# Mutating a nanobody against PqqD

The target was coenzyme PQQ synthesis protein D (PqqD) from Acidobacteriaceae: MLTGNTTVQRVSHTIDAEFQDSLIMLDPVRGKYLALNAVGRRIWQLLEEPTTVDRLSATLLMEFDVPPTTCLDETRQLLERLSALELLQIDSHG

The starting binder was a 117-residue nanobody: QVQLAESGGGLVQPGGSLRLSCSASGGDSRINYMGWYRQAPGKQRELVASILRGTPGYTNYADSVKGRFTISRDNVEKRVYLEMNNLKPEDTAVYYCNALGKYGDYWGQGTQVTVSS

The site centred on a helical stretch of the target, where the charged D54 and R55 lay beside the nonpolar A58, L61 and M62. It extended to P68, T69 and L72, and to the loop residues G4 and N5. Numbering is sequential along each chain and follows no antibody scheme.

In the starting model, the binder's CDR1 rested on this stretch through N32 and Y33. In CDR2, L52 met target A58, and Y58 reached T69 and L72. CDR3 surrounded target R55 with N98, L100 and D105. Framework L47 and N60 lay against the target loop, and N60 also hydrogen-bonded to D54.

Every statement about binding is a prediction from a modelled interface, with structures and outcomes alike computed rather than measured. Each mutant was built on and compared with the reference, the best design up to that point.

## 1. S50Y/K102I

S50Y/K102I ranked lower than the starting design, which remained the reference. S50 in CDR2 had only grazed target D54, as K102 in CDR3 had grazed M62. The mutant could not be placed reliably on the target. Tyrosine may have crowded the space beside D54, but its effect could not be separated from the loss of the lysine.

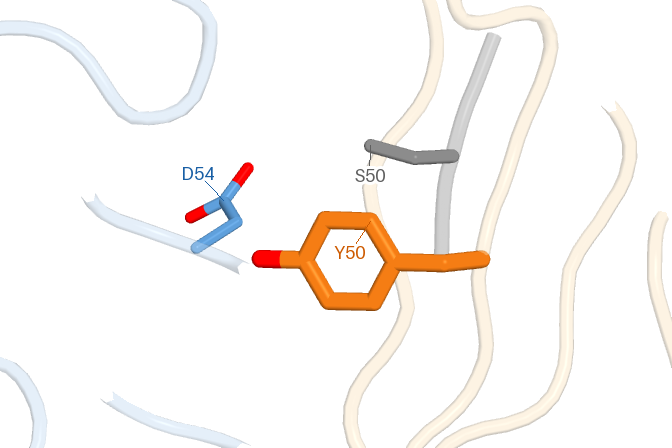
S50Y (old side chain gray, new one orange) is shown with target D54 (blue). Here and below, any dashes link polar atoms that lie close in one sampled model; the discussion ignores those that don't recur across predictions.

## 2. L52I

L52I ranked higher and became the reference. In CDR2, leucine had rested on target A58, whereas isoleucine lay against D54. Binder Y37 also gained a hydrogen bond to target R55, while N32 eased away from A58. Isoleucine is as large and nonpolar as leucine but branches nearer the backbone, so the gain probably came from shape and a small resettling of the interface.

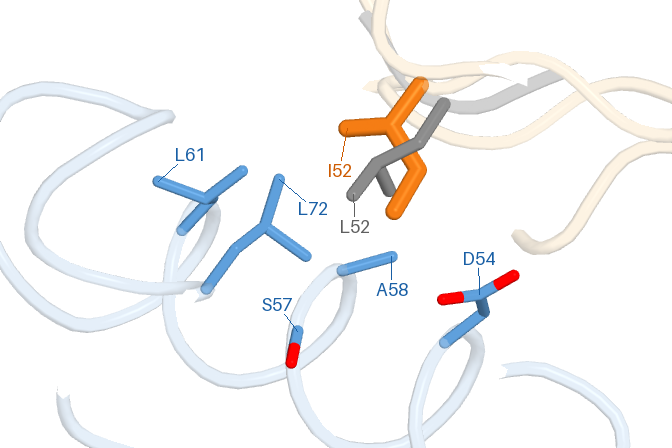
L52I is shown with target D54, S57, A58, L61 and L72.

## 3. N32L/Y33V/I52R/Y58M

N32L/Y33V/I52R/Y58M scored far below the reference and was dropped. N32 had been marginal, but Y33 had covered target D54, R55 and A58, I52 had leaned on D54, and Y58 on L72. No trustworthy pose emerged. Removing both aromatic rings and putting a long, charged arginine at a packing position plausibly disrupted the fit, though no single mutation could be blamed.

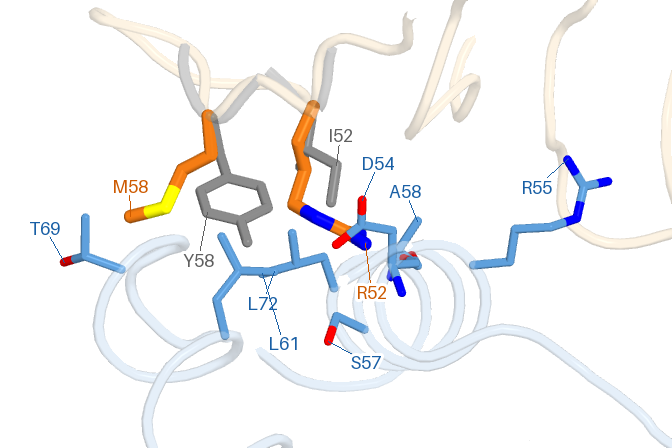
I52R and Y58M, laid onto the earlier pose, appear with target D54, R55, S57, A58, L61, T69 and L72.

## 4. N32H/Y33F/S50G/L100Q

N32H/Y33F/S50G/L100Q was predicted to bind much more weakly, and the reference stood. Y33 and L100 had both lain against target R55, while N32 and S50 had made only glancing contact. The mutant's placement was uncertain. Phenylalanine kept the ring but lost the hydroxyl, and glutamine offered a more polar surface to the arginine's hydrocarbon stem. Either could have mattered, as could the other mutations.

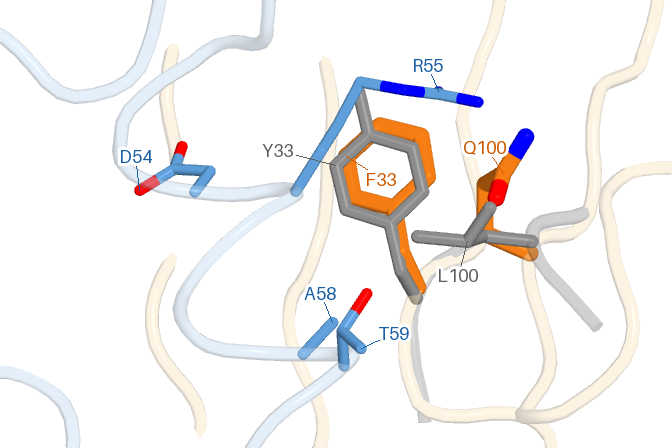
Y33F and L100Q, laid onto the earlier pose, appear with target D54, R55, A58 and T59.

## 5. R30T/D105T

R30T/D105T ranked far lower and was discarded. R30 in CDR1 had lain along target M62 and hydrogen-bonded to its backbone, and D105 in CDR3 had formed a salt bridge with R55. Threonine has neither arginine's reach nor aspartate's charge, which may explain why the mutant found no dependable binding position.

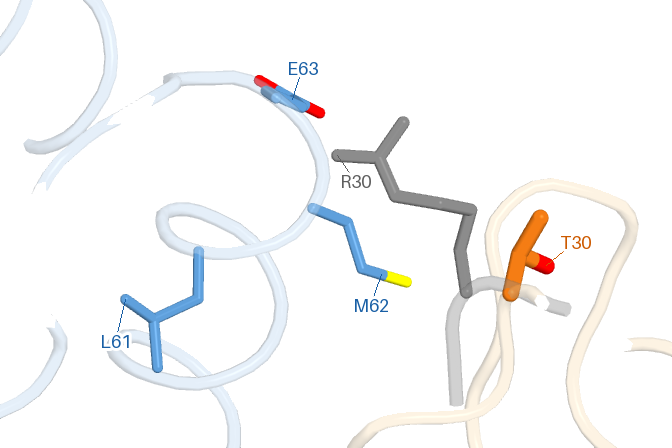
R30T is shown with target L61, M62 and E63.

## 6. S29D/R30M/N32G/R53L

S29D/R30M/N32G/R53L scored above the reference and replaced it. M30 kept the packing against target M62 without arginine's hydrogen bond, a sensible pairing of flexible, nonpolar chains. G32 only skimmed A58 and M62, and I52 now reached A58. Position 29 stayed clear of the target, and L53 gave up the arginine's faint touch on P68.

Removing the side chain at 32 may have let the binder settle closer, but the credit belonged to the whole set. Since R30 proved replaceable here, D105T became the likelier culprit in mutant 5.

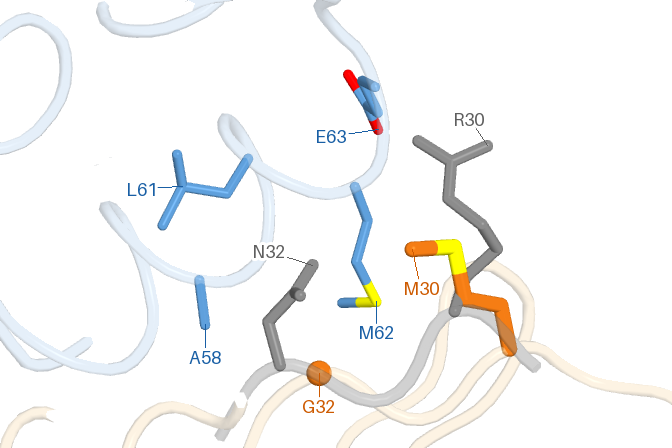
R30M and N32G are shown with target A58, L61, M62 and E63.

## 7. Y33L/G101Y

With Y33L/G101Y, the design fell far below the reference, which was kept. L33 still met target D54, R55 and A58, and Y101 in CDR3 brushed M62 as lightly as glycine had. These contacts did not explain the drop. Leucine may have covered the helix less well, or CDR3 may have needed the backbone freedom of glycine.

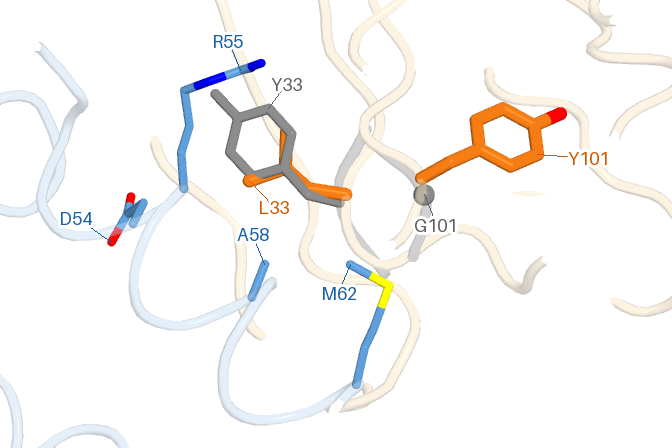
Y33L and G101Y are shown with target D54, R55, A58 and M62.

## 8. G32D/L100F/K102D/D105Y

G32D/L100F/K102D/D105Y ranked far lower and was set aside. The model gave it no convincing pose. Aromatic rings had replaced both the leucine resting on target R55 and the aspartate that paired with its charge. The new aspartates, at positions that had skirted nonpolar M62, probably made poor substitutes, since burying a carboxylate without a partner is costly.

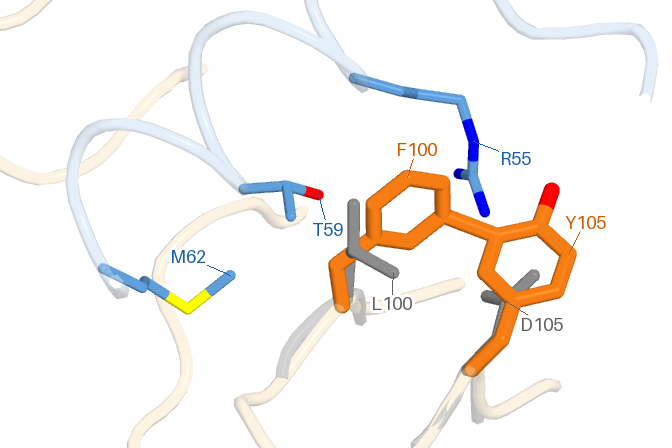
L100F and D105Y, laid onto the earlier pose, appear with target R55, T59 and M62.

## 9. G32A/Y58F

G32A/Y58F was predicted to bind more weakly, leaving the reference unchanged. F58 still lay against target P68 and L72 but, lacking a hydroxyl, lost the hydrogen bond to T69. A32 made firmer contact with M62, while I52 lost its hold on A58. The missing hydroxyl could have caused the decline, or the added methyl could have nudged the binder off the helix.

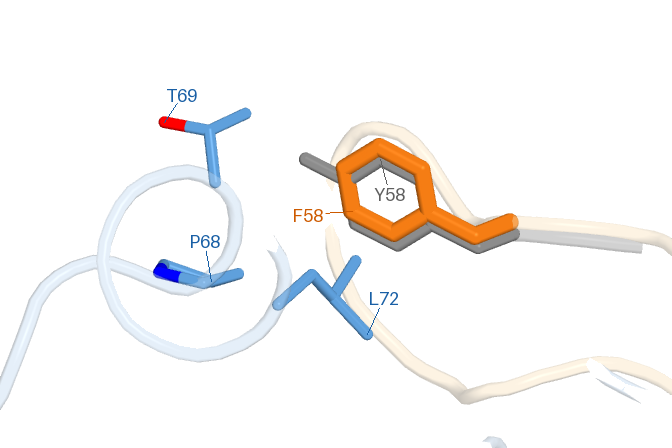
Y58F is shown with target P68, T69 and L72.

## 10. T55D

T55D ranked about level with the reference and was not adopted. Neither threonine nor aspartate at this CDR2 position made lasting contact with the target, so the added charge presumably faced solvent.

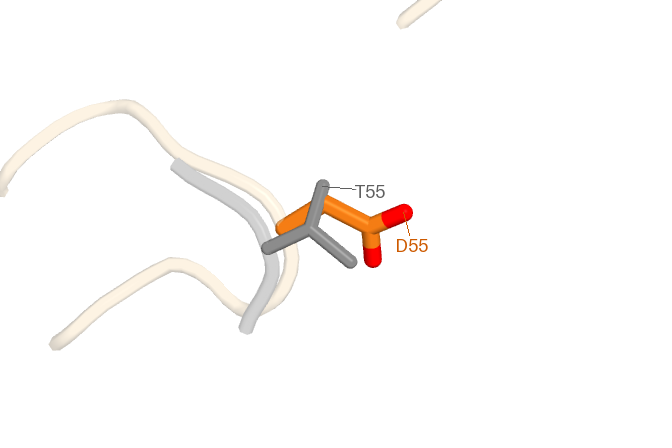
T55D is shown with no target residue close enough to be drawn.

## 11. Y33L

Y33L alone scored below the reference and was not kept. Leucine held on to target R55 and A58 but lost D54, and I52 slipped off A58. A new hydrogen bond from binder S50 to D54 did not make up for this. Tyrosine's broad ring apparently suited this part of the helix better. The decline was smaller than in mutant 7, suggesting that G101Y had added a penalty there.

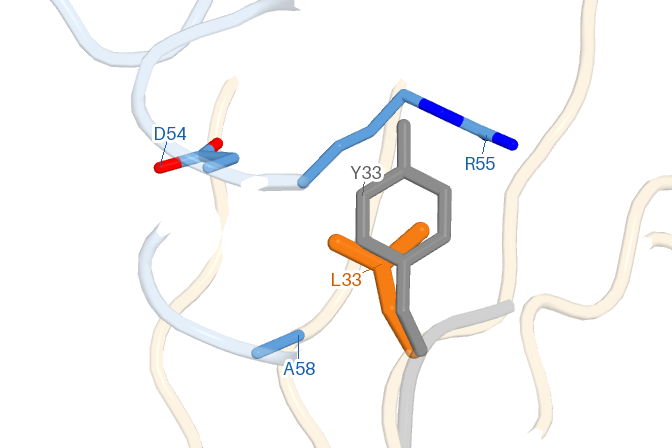
Y33L is shown with target D54, R55 and A58.

## 12. N98T

N98T ranked lower, so the reference held. In CDR3, asparagine had hydrogen-bonded to target R55, whereas threonine hardly reached it. Both side chains are polar, but the shorter threonine probably could not put its oxygen where the arginine's guanidinium group could use it.

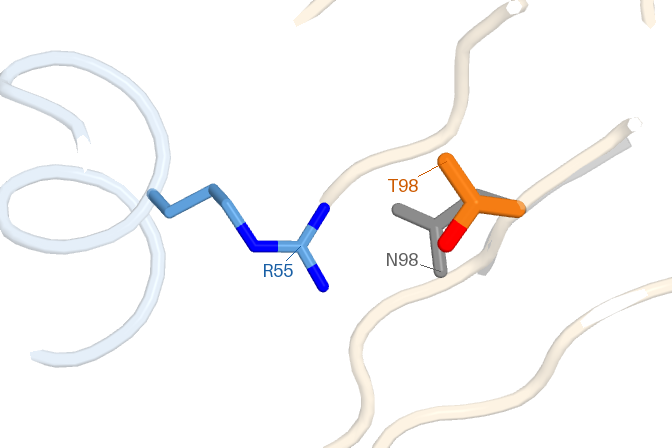
N98T is shown with target R55.

## 13. G54V/T55D

G54V/T55D was predicted to bind more tightly and became the reference. Binder G54 in CDR2 had made no steady contact, but valine settled against target P68, whose nonpolar ring suits a compact hydrocarbon side chain. Binder D55 stayed out of contact. Because T55D alone had been neutral on the same background, the valine most likely supplied the gain.

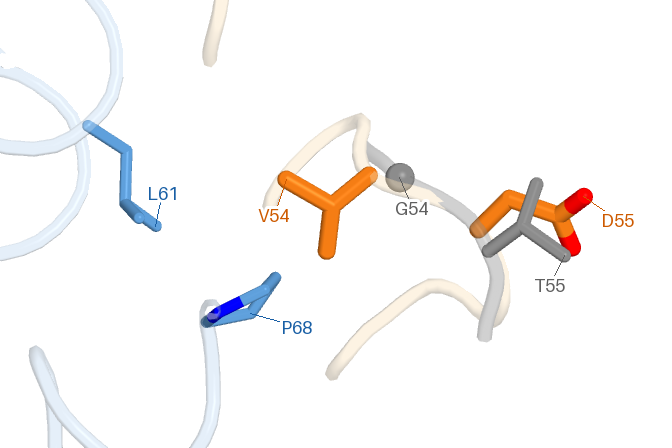
G54V and T55D are shown with target L61 and P68.

## 14. G32E/L100Y

G32E/L100Y scored far below the new reference and went no further. Glutamate brought bulk and charge to a position that had skimmed the nonpolar target residues A58 and M62, and tyrosine replaced the leucine lying on R55. The resulting complex was too uncertain to interpret, although crowding at either position was plausible.

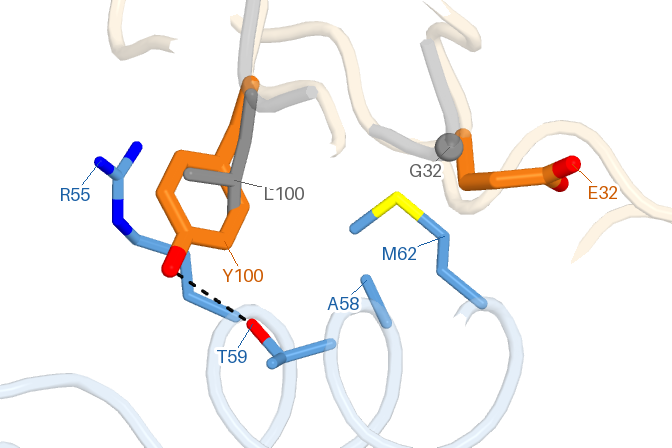
G32E and L100Y are shown with target R55, A58, T59 and M62.

## 15. G32Y/Y33D/S50L/K102H

G32Y/Y33D/S50L/K102H ranked far lower and was rejected. G32, S50 and K102 had touched the target only lightly, but Y33 had spanned D54, R55 and A58. No credible pose was found. Aspartate at 33 removed that ring and would have sat near target D54, a like charge, while the enlarged residues at 32 and 50 may have lacked room.

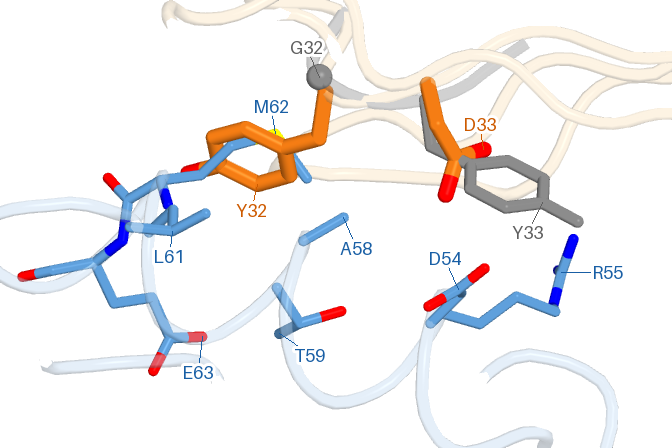
G32Y and Y33D, laid onto the earlier pose, appear with target D54, R55, A58, T59, L61, M62 and E63.

## 16. G32Q/Y33D

G32Q/Y33D was predicted to bind far more weakly, and the reference stayed. The binder adopted a different pose, in which these CDR1 residues left the helix. Q32 hydrogen-bonded to target S22, while binder D33 hydrogen-bonded to the target's own Y33 and lay against that residue and A35. The polar pair apparently fitted the original site poorly, and the new contacts did not compensate.

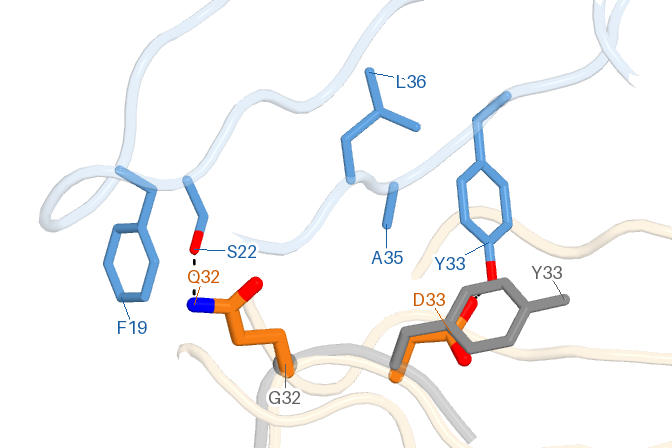
G32Q and Y33D, with the old binder laid onto the new pose, appear with target F19, S22, Y33, A35 and L36.

## 17. S50L

S50L scored far below the reference and was not carried forward. Serine had just brushed target N5 and D54, whereas leucine pressed against D54. Binder Y58 gained packing and a hydrogen bond there too, but Y33 lost its packing on D54 and N60 its packing on N5. Leucine probably wedged into a tight, polar space and displaced its neighbours, a reading consistent with the tyrosine in mutant 1.

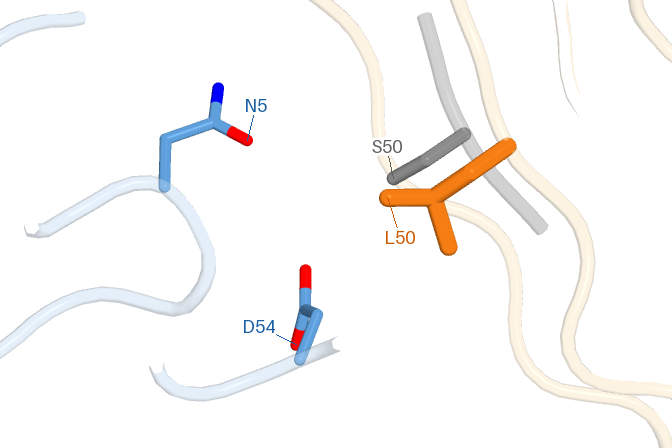
S50L is shown with target N5 and D54.

## The final design

The best design was mutant 13, which carried S29D/R30M/N32G/L52I/R53L/G54V/T55D. It ranked far higher than the start, and its predicted interface was moderately confident.

Its sequence was: QVQLAESGGGLVQPGGSLRLSCSASGGDDMIGYMGWYRQAPGKQRELVASIILVDPGYTNYADSVKGRFTISRDNVEKRVYLEMNNLKPEDTAVYYCNALGKYGDYWGQGTQVTVSS

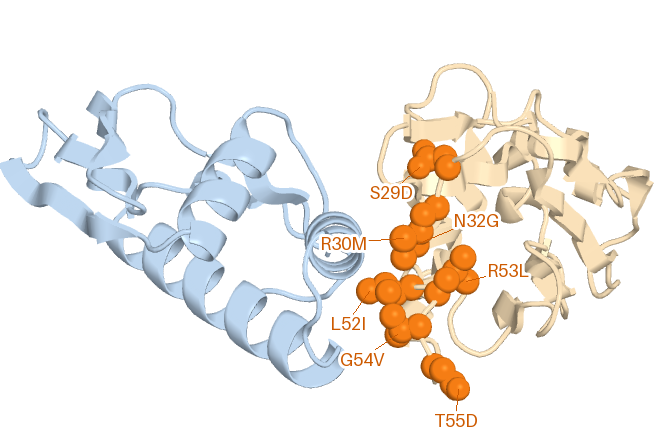
The final complex is shown with the target pale blue, the binder pale orange and the side chains that differ from the start as orange spheres.

## What this target wants from a binder

The predictions favored surrounding target R55 with a hydrogen-bonding asparagine at binder position 98, a nonpolar leucine at 100 and an acidic side chain at 105. Of these, only N98 was tested alone. Along the helix, they favored a broad tyrosine at 33 over D54, R55 and A58, with isoleucine at 52 against D54 and A58.

On the nonpolar flank, the preferred design placed M30 on target M62, V54 on P68 and Y58 on L72, although that tyrosine's hydrogen bond to T69 was absent from the final model. Framework L47, N60 and the backbone of Y61 held target N5, and N60 hydrogen-bonded to D54, but none of these positions was varied.

The predictions argued against bulk at 50, where serine did best, and against replacing the glycines at 32 and 101, though those were changed only in combination. They also disfavored losing the tyrosine at 33 or the polar partners of R55. Added size appeared to pay off beside P68 at the rim, whereas the centre of the site favored side chains that left their neighbours' packing intact.